Engineer: The target is a nuclear transport factor 2 family protein from Nocardiopsis alba, possibly just one domain: MVVRMNGETAASAVAGFISIWNERDPKARRAAGERVLAPNVVYVDPEISAEGLAAFDAYVDTWQRSFPGMNFHFKEVRAHHDLVHFEWGFGRPGGEVVAEGWDAMTLGDQGIARVYGFFA

The starting minibinder is: MKRRLSDITAEELLEMISNFEDQVRNGEVSSGGSPLFRVLKKIFLLYTRENGDDDELSRAFSRVLRAR

Where does it sit?

Analyst: On a hydrophobic patch formed by the target's Trp63, Phe67, Met70, Phe90, Val98 and Phe119, bordered by Glu47, Thr62, Arg65, Arg92 and Glu96. All structures here are computed, and each binding change reflects how a structure prediction model rates that variant's interface, not a measurement.

Engineer: What happens with the binder's Pro35 to Phe, Leu40 to Gly, Leu46 to Arg and Glu50 to Arg?

Analyst: In the second helix, Pro35 rests against the target's Pro46, Glu47, Trp63 and Phe119, and Leu40 against Phe67; Leu46 and Glu50 lie near Glu96. This variant ranks far worse, with no reliable placement. Glycine may strip hydrophobic contact and loosen the helix, but no mutation is isolated.

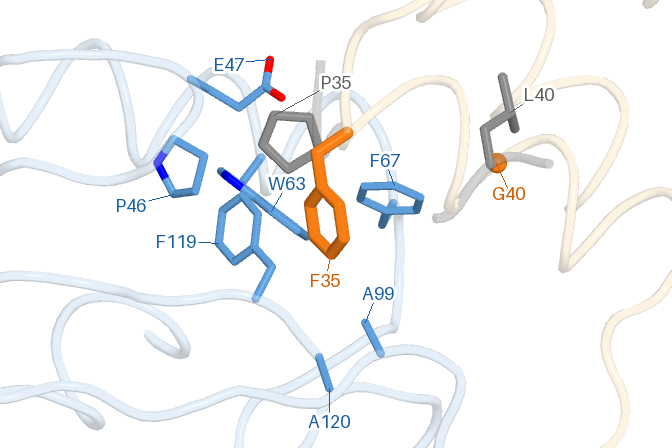
Pro35 to Phe and Leu40 to Gly near the target's Trp63 and Phe67, with old side chains gray, new ones orange and target residues blue. Throughout, dashed lines are the polar contacts of just the one model drawn; a bond that most other predictions lack is treated as absent in the text.

Engineer: And Arg3 to Ser, Met16 to Phe, Asn19 to Glu and Gln23 to Lys?

Analyst: Arg3 contacts the target's Glu96. Along the first helix, Met16 meets Met70, Asn19 hydrogen-bonds to Arg65's backbone, and Gln23 bonds to Thr62 and Ser66. The modelled interaction gets much weaker. Phe16 shifts to Pro68, Glu19 loses the bond, and Lys23 approaches Arg65, probably adding repulsion.

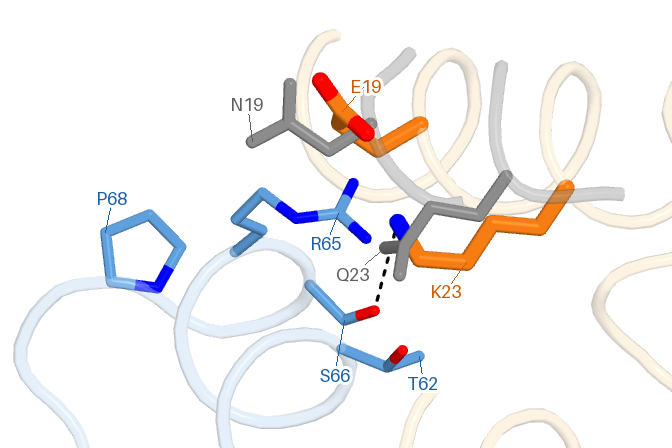
Gln23 to Lys and Asn19 to Glu beside the target's Thr62, Arg65 and Ser66.

Engineer: How about Leu36 to Arg, Arg38 to Ala, Lys42 to Leu and Leu46 to Phe?

Analyst: Leu36 nestles against the target's Tyr59, Thr62, Trp63 and Phe67. Arg38 bonds to Ala120's backbone, Lys42 leans on Val98, and Leu46 grazes it. The set is predicted to destabilize the complex. Arg36 gains a salt bridge with Glu47, but losses at Ala120 and Val98 may outweigh it.

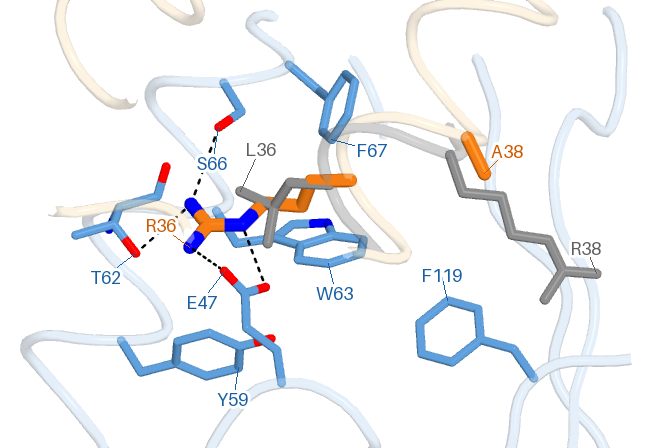
Leu36 to Arg and Arg38 to Ala around the target's Glu47, Trp63 and Phe119.

Engineer: What about Met16 to Trp alone?

Analyst: Met16 lies against the target's Met70. The variant is expected to be a weaker binder. Tryptophan also reaches Phe67 and Pro68, so contacts don't explain the drop; perhaps flexible methionine fits more easily.

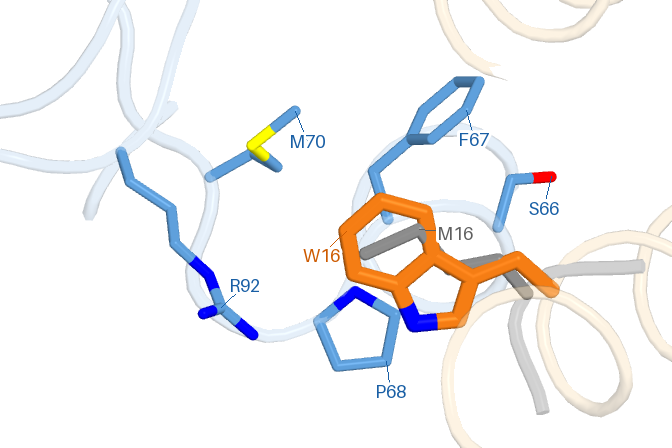
Met16 to Trp near the target's Phe67, Pro68 and Met70.

Engineer: Val29 to Ala?

Analyst: Val29, in the loop between helices, contacts the target's Thr62. Alanine ranks worse. It loses that contact, and the binder's Leu36 slips from Tyr59 and Thr62, suggesting valine helps seat this region.

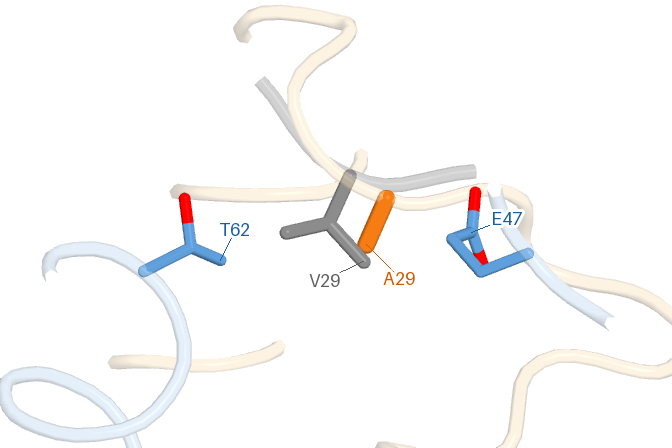
Val29 to Ala near the target's Glu47 and Thr62.

Engineer: Gln23 to Leu?

Analyst: Gln23 hydrogen-bonds to the target's Thr62 and Ser66 and lies along Arg65. The modelled interaction gets stronger, making this the incumbent, our best so far. Leucine keeps only nonpolar contact with Thr62. Possibly glutamine's bonds barely repay the cost of shedding water, and leucine also favors a helix.

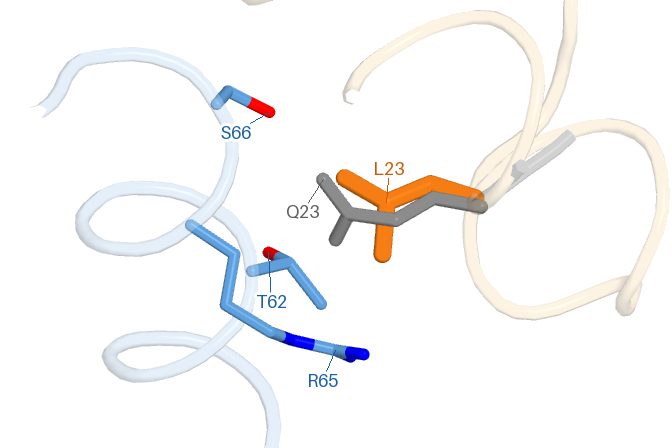
Gln23 to Leu beside the target's Thr62, Arg65 and Ser66.

Engineer: From there, Met1 to Thr, Lys2 to Arg, Met16 to Asp and Arg38 to His?

Analyst: Met1 and Lys2 have no steady partners. Met16 now covers the target's Phe67 and Met70, while Arg38 brushes Phe119 and Ala120. Predicted binding is far weaker. Asp16 leaves Phe67 and Met70, and a short, charged residue beside that greasy surface is a likely culprit.

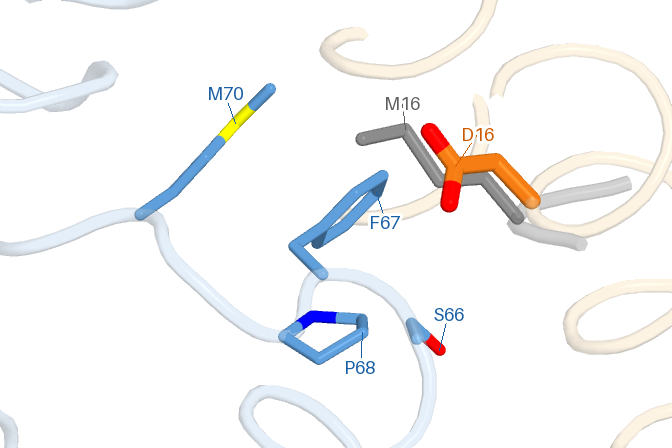
Met16 to Asp near the target's Phe67 and Met70.

Engineer: Arg3 to Tyr, Glu12 to Asp, Leu23 to Phe and Val39 to Ile?

Analyst: Arg3 touches the target's Gly94 and Gly95, Glu12 forms a salt bridge with Arg92, Leu23 meets Thr62, and Val39 sits among Trp63, Phe67 and Phe90. This ranks below the incumbent. Phe23 and Ile39 add contacts, but Tyr3 loosens and the shorter Asp12 loses the bridge, which may matter more.

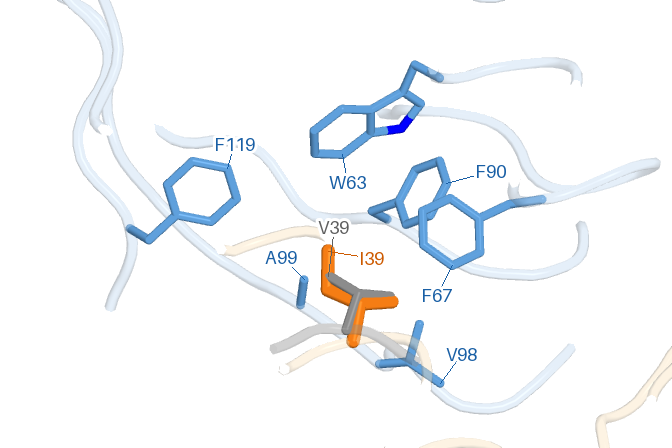
Val39 to Ile among the target's Trp63, Phe67, Phe90 and Ala99.

Engineer: Glu15 to Asn, Leu23 to Phe, Pro35 to Lys and Leu40 to Arg?

Analyst: Glu15 skims the target's Pro68, Leu23 contacts Thr62, and Pro35 and Leu40 rest on the aromatic patch. The variant is expected to bind far more weakly, and its position is uncertain. Positive charges against those rings may be costly to bury.

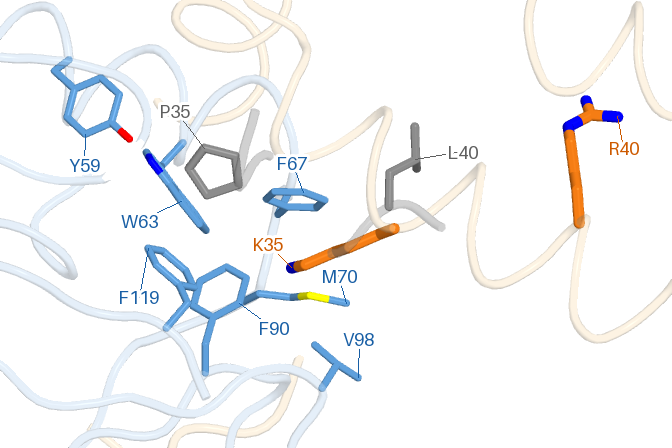
Pro35 to Lys and Leu40 to Arg, overlaid on the earlier design's pose near the target's Trp63 and Phe67.

Engineer: Gly33 to Ser, Pro35 to Glu, Leu36 to Lys and Val39 to Thr?

Analyst: Gly33 has no steady contact; the others all touch the target's Trp63, with Pro35 also against Glu47. Together they are predicted to stabilize the complex and become the incumbent. Ser33 and the backbones of Glu35 and Lys36 hydrogen-bond to Glu47, replacing bonds from the binder's Ser30. Lys36 adds a salt bridge there while retaining aromatic contact, and Thr39 reaches Ala99. Gripping Glu47 plausibly helps, though no single mutation earns the credit, and Arg36 made that bridge in a losing variant.

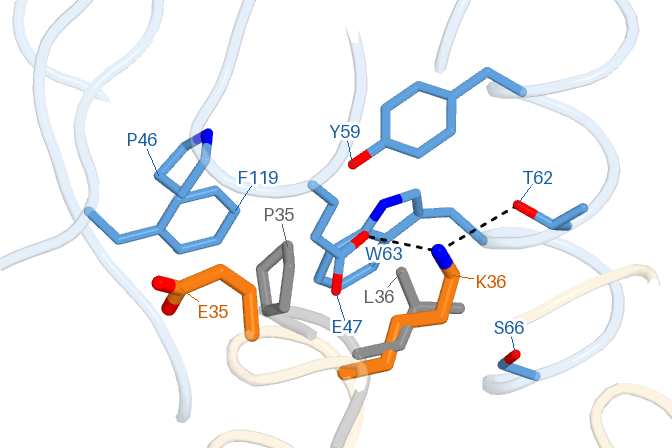
Leu36 to Lys and Pro35 to Glu around the target's Glu47, Thr62 and Trp63.

Engineer: On that design, Ser6 to Gly?

Analyst: Ser6, in the opening loop, now has no lasting target contact. The ranking is about level, so the incumbent stays. Glycine finds no partner either, suggesting this side chain matters little.

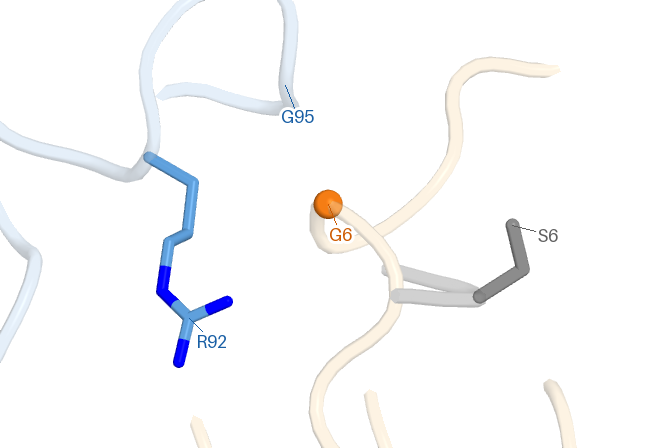
Ser6 to Gly near the target's Arg92 and Gly95, with the old binder overlaid on the new pose.

Engineer: Glu35 to Arg?

Analyst: Glu35 lies against the target's Pro46, Glu47, Trp63 and Phe119. The modelled interaction weakens. Arginine keeps the backbone bond to Glu47 but forms no salt bridge and loses Trp63, while the binder's Arg38 releases Ala120. Positive charge may suit this helix start poorly and repel Arg38.

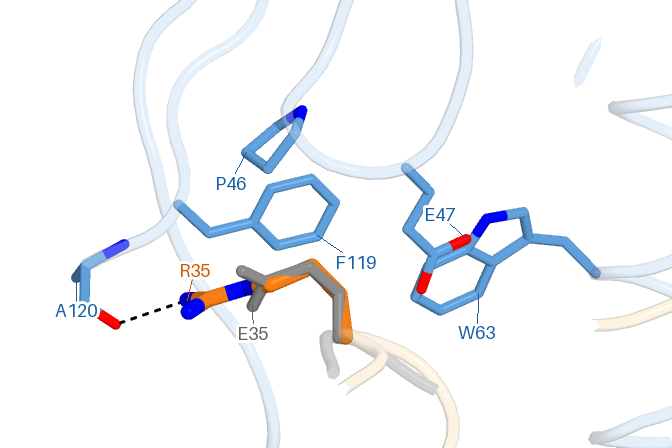
Glu35 to Arg near the target's Glu47, Trp63 and Ala120.

Engineer: Arg3 to Asn, Glu15 to Tyr, Lys42 to Gly and Glu50 to Asp?

Analyst: Arg3 contacts the target's Gly95 and Glu96, Glu15 grazes Pro68, Lys42 meets Val98, and Glu50 sits near the like-charged Glu96. A weaker binder is expected. Tyr15 settles against Pro68 and Asp50 avoids Glu96, but lost packing at positions 3 and 42 probably costs more.

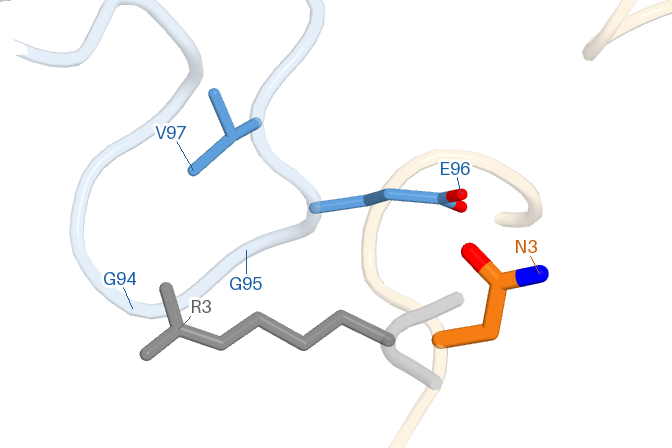
Arg3 to Asn beside the target's Gly95 and Glu96.

Engineer: Leu5 to Phe?

Analyst: Leu5 only brushes the target's Glu96 and Val98. Predicted binding is essentially unchanged, and leucine stays. The ring contacts both more fully, apparently adding little at this edge.

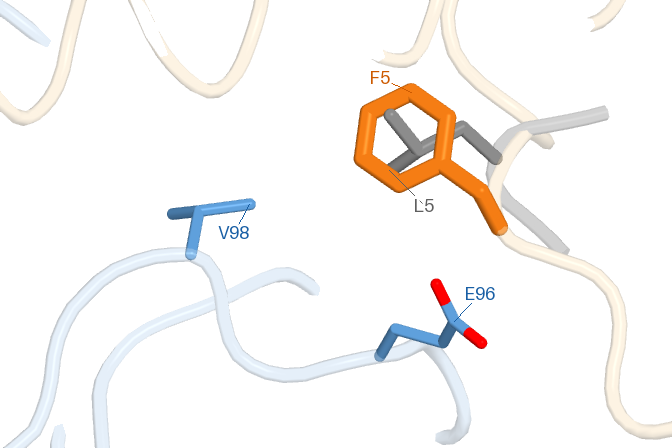
Leu5 to Phe beside the target's Glu96 and Val98.

Engineer: Leu23 to Lys, Val29 to Ile, Leu40 to Arg and Leu46 to Ile?

Analyst: Leu23 now lies against the target's Arg65 and Ser66, Val29 against Thr62, Leu40 against Phe67, and Leu46 against Glu96. The variant ranks far worse and has no dependable pose. Lys23 and Arg40 both recur from earlier losing variants, hinting at misplaced charge.

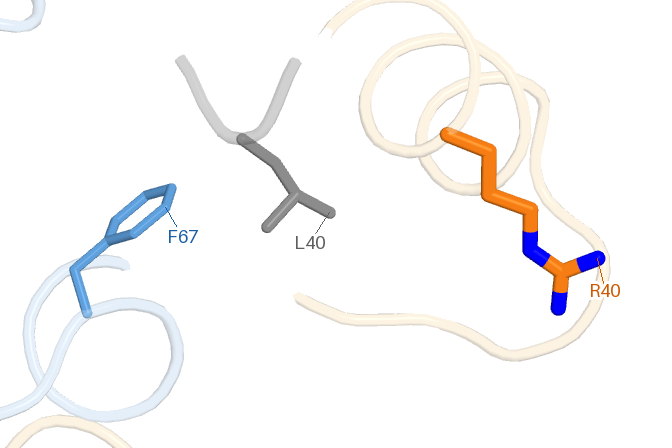
Leu40 to Arg, overlaid on the earlier design's pose beside the target's Phe67.

Engineer: Leu23 to His, Glu28 to Ala, Arg38 to Lys and Thr39 to Asn?

Analyst: Leu23 contacts the target's Arg65, which Glu28 holds by a salt bridge. Arg38 bonds to Ala120, and Thr39 sits among the aromatics. These are predicted to destabilize the complex greatly, leaving no trustworthy arrangement. Removing the bridge and burying an amide could both contribute.

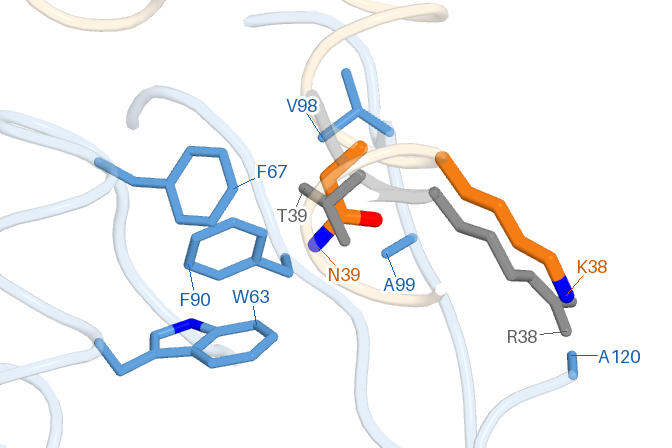
Thr39 to Asn and Arg38 to Lys near the target's Trp63, Phe90 and Ala120.

Engineer: Which design comes out best?

Analyst: The one carrying Gln23 to Leu, Gly33 to Ser, Pro35 to Glu, Leu36 to Lys and Val39 to Thr. It ranks far better than the start, with a confidently predicted interface: MKRRLSDITAEELLEMISNFEDLVRNGEVSSGSSEKFRTLKKIFLLYTRENGDDDELSRAFSRVLRAR

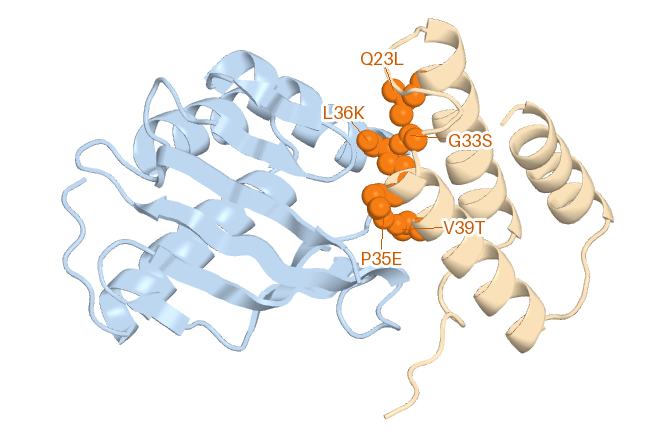
The final complex, with the target pale blue, the binder pale orange and changed side chains as orange spheres.

Engineer: So what does this target want?

Analyst: The predictions favor covering its hydrophobic patch with the binder's Met16, Leu40, Ile43 and a compact, branched residue at 39, with Leu23 and Val29 along the target helix bearing Thr62 and Ser66. They favor Ser33, Glu35 and Lys36 together around the target's Glu47, and keeping the binder's Glu12, Glu28 and Arg38 paired with Arg92, Arg65 and Ala120, respectively.

Single mutations argue against tryptophan at 16, alanine at 29 and arginine at 35. Less certainly, grouped ones argue against charge at 16, 23 or 40 and glycine in the second helix. Extra contacts alone don't ensure stronger predicted binding.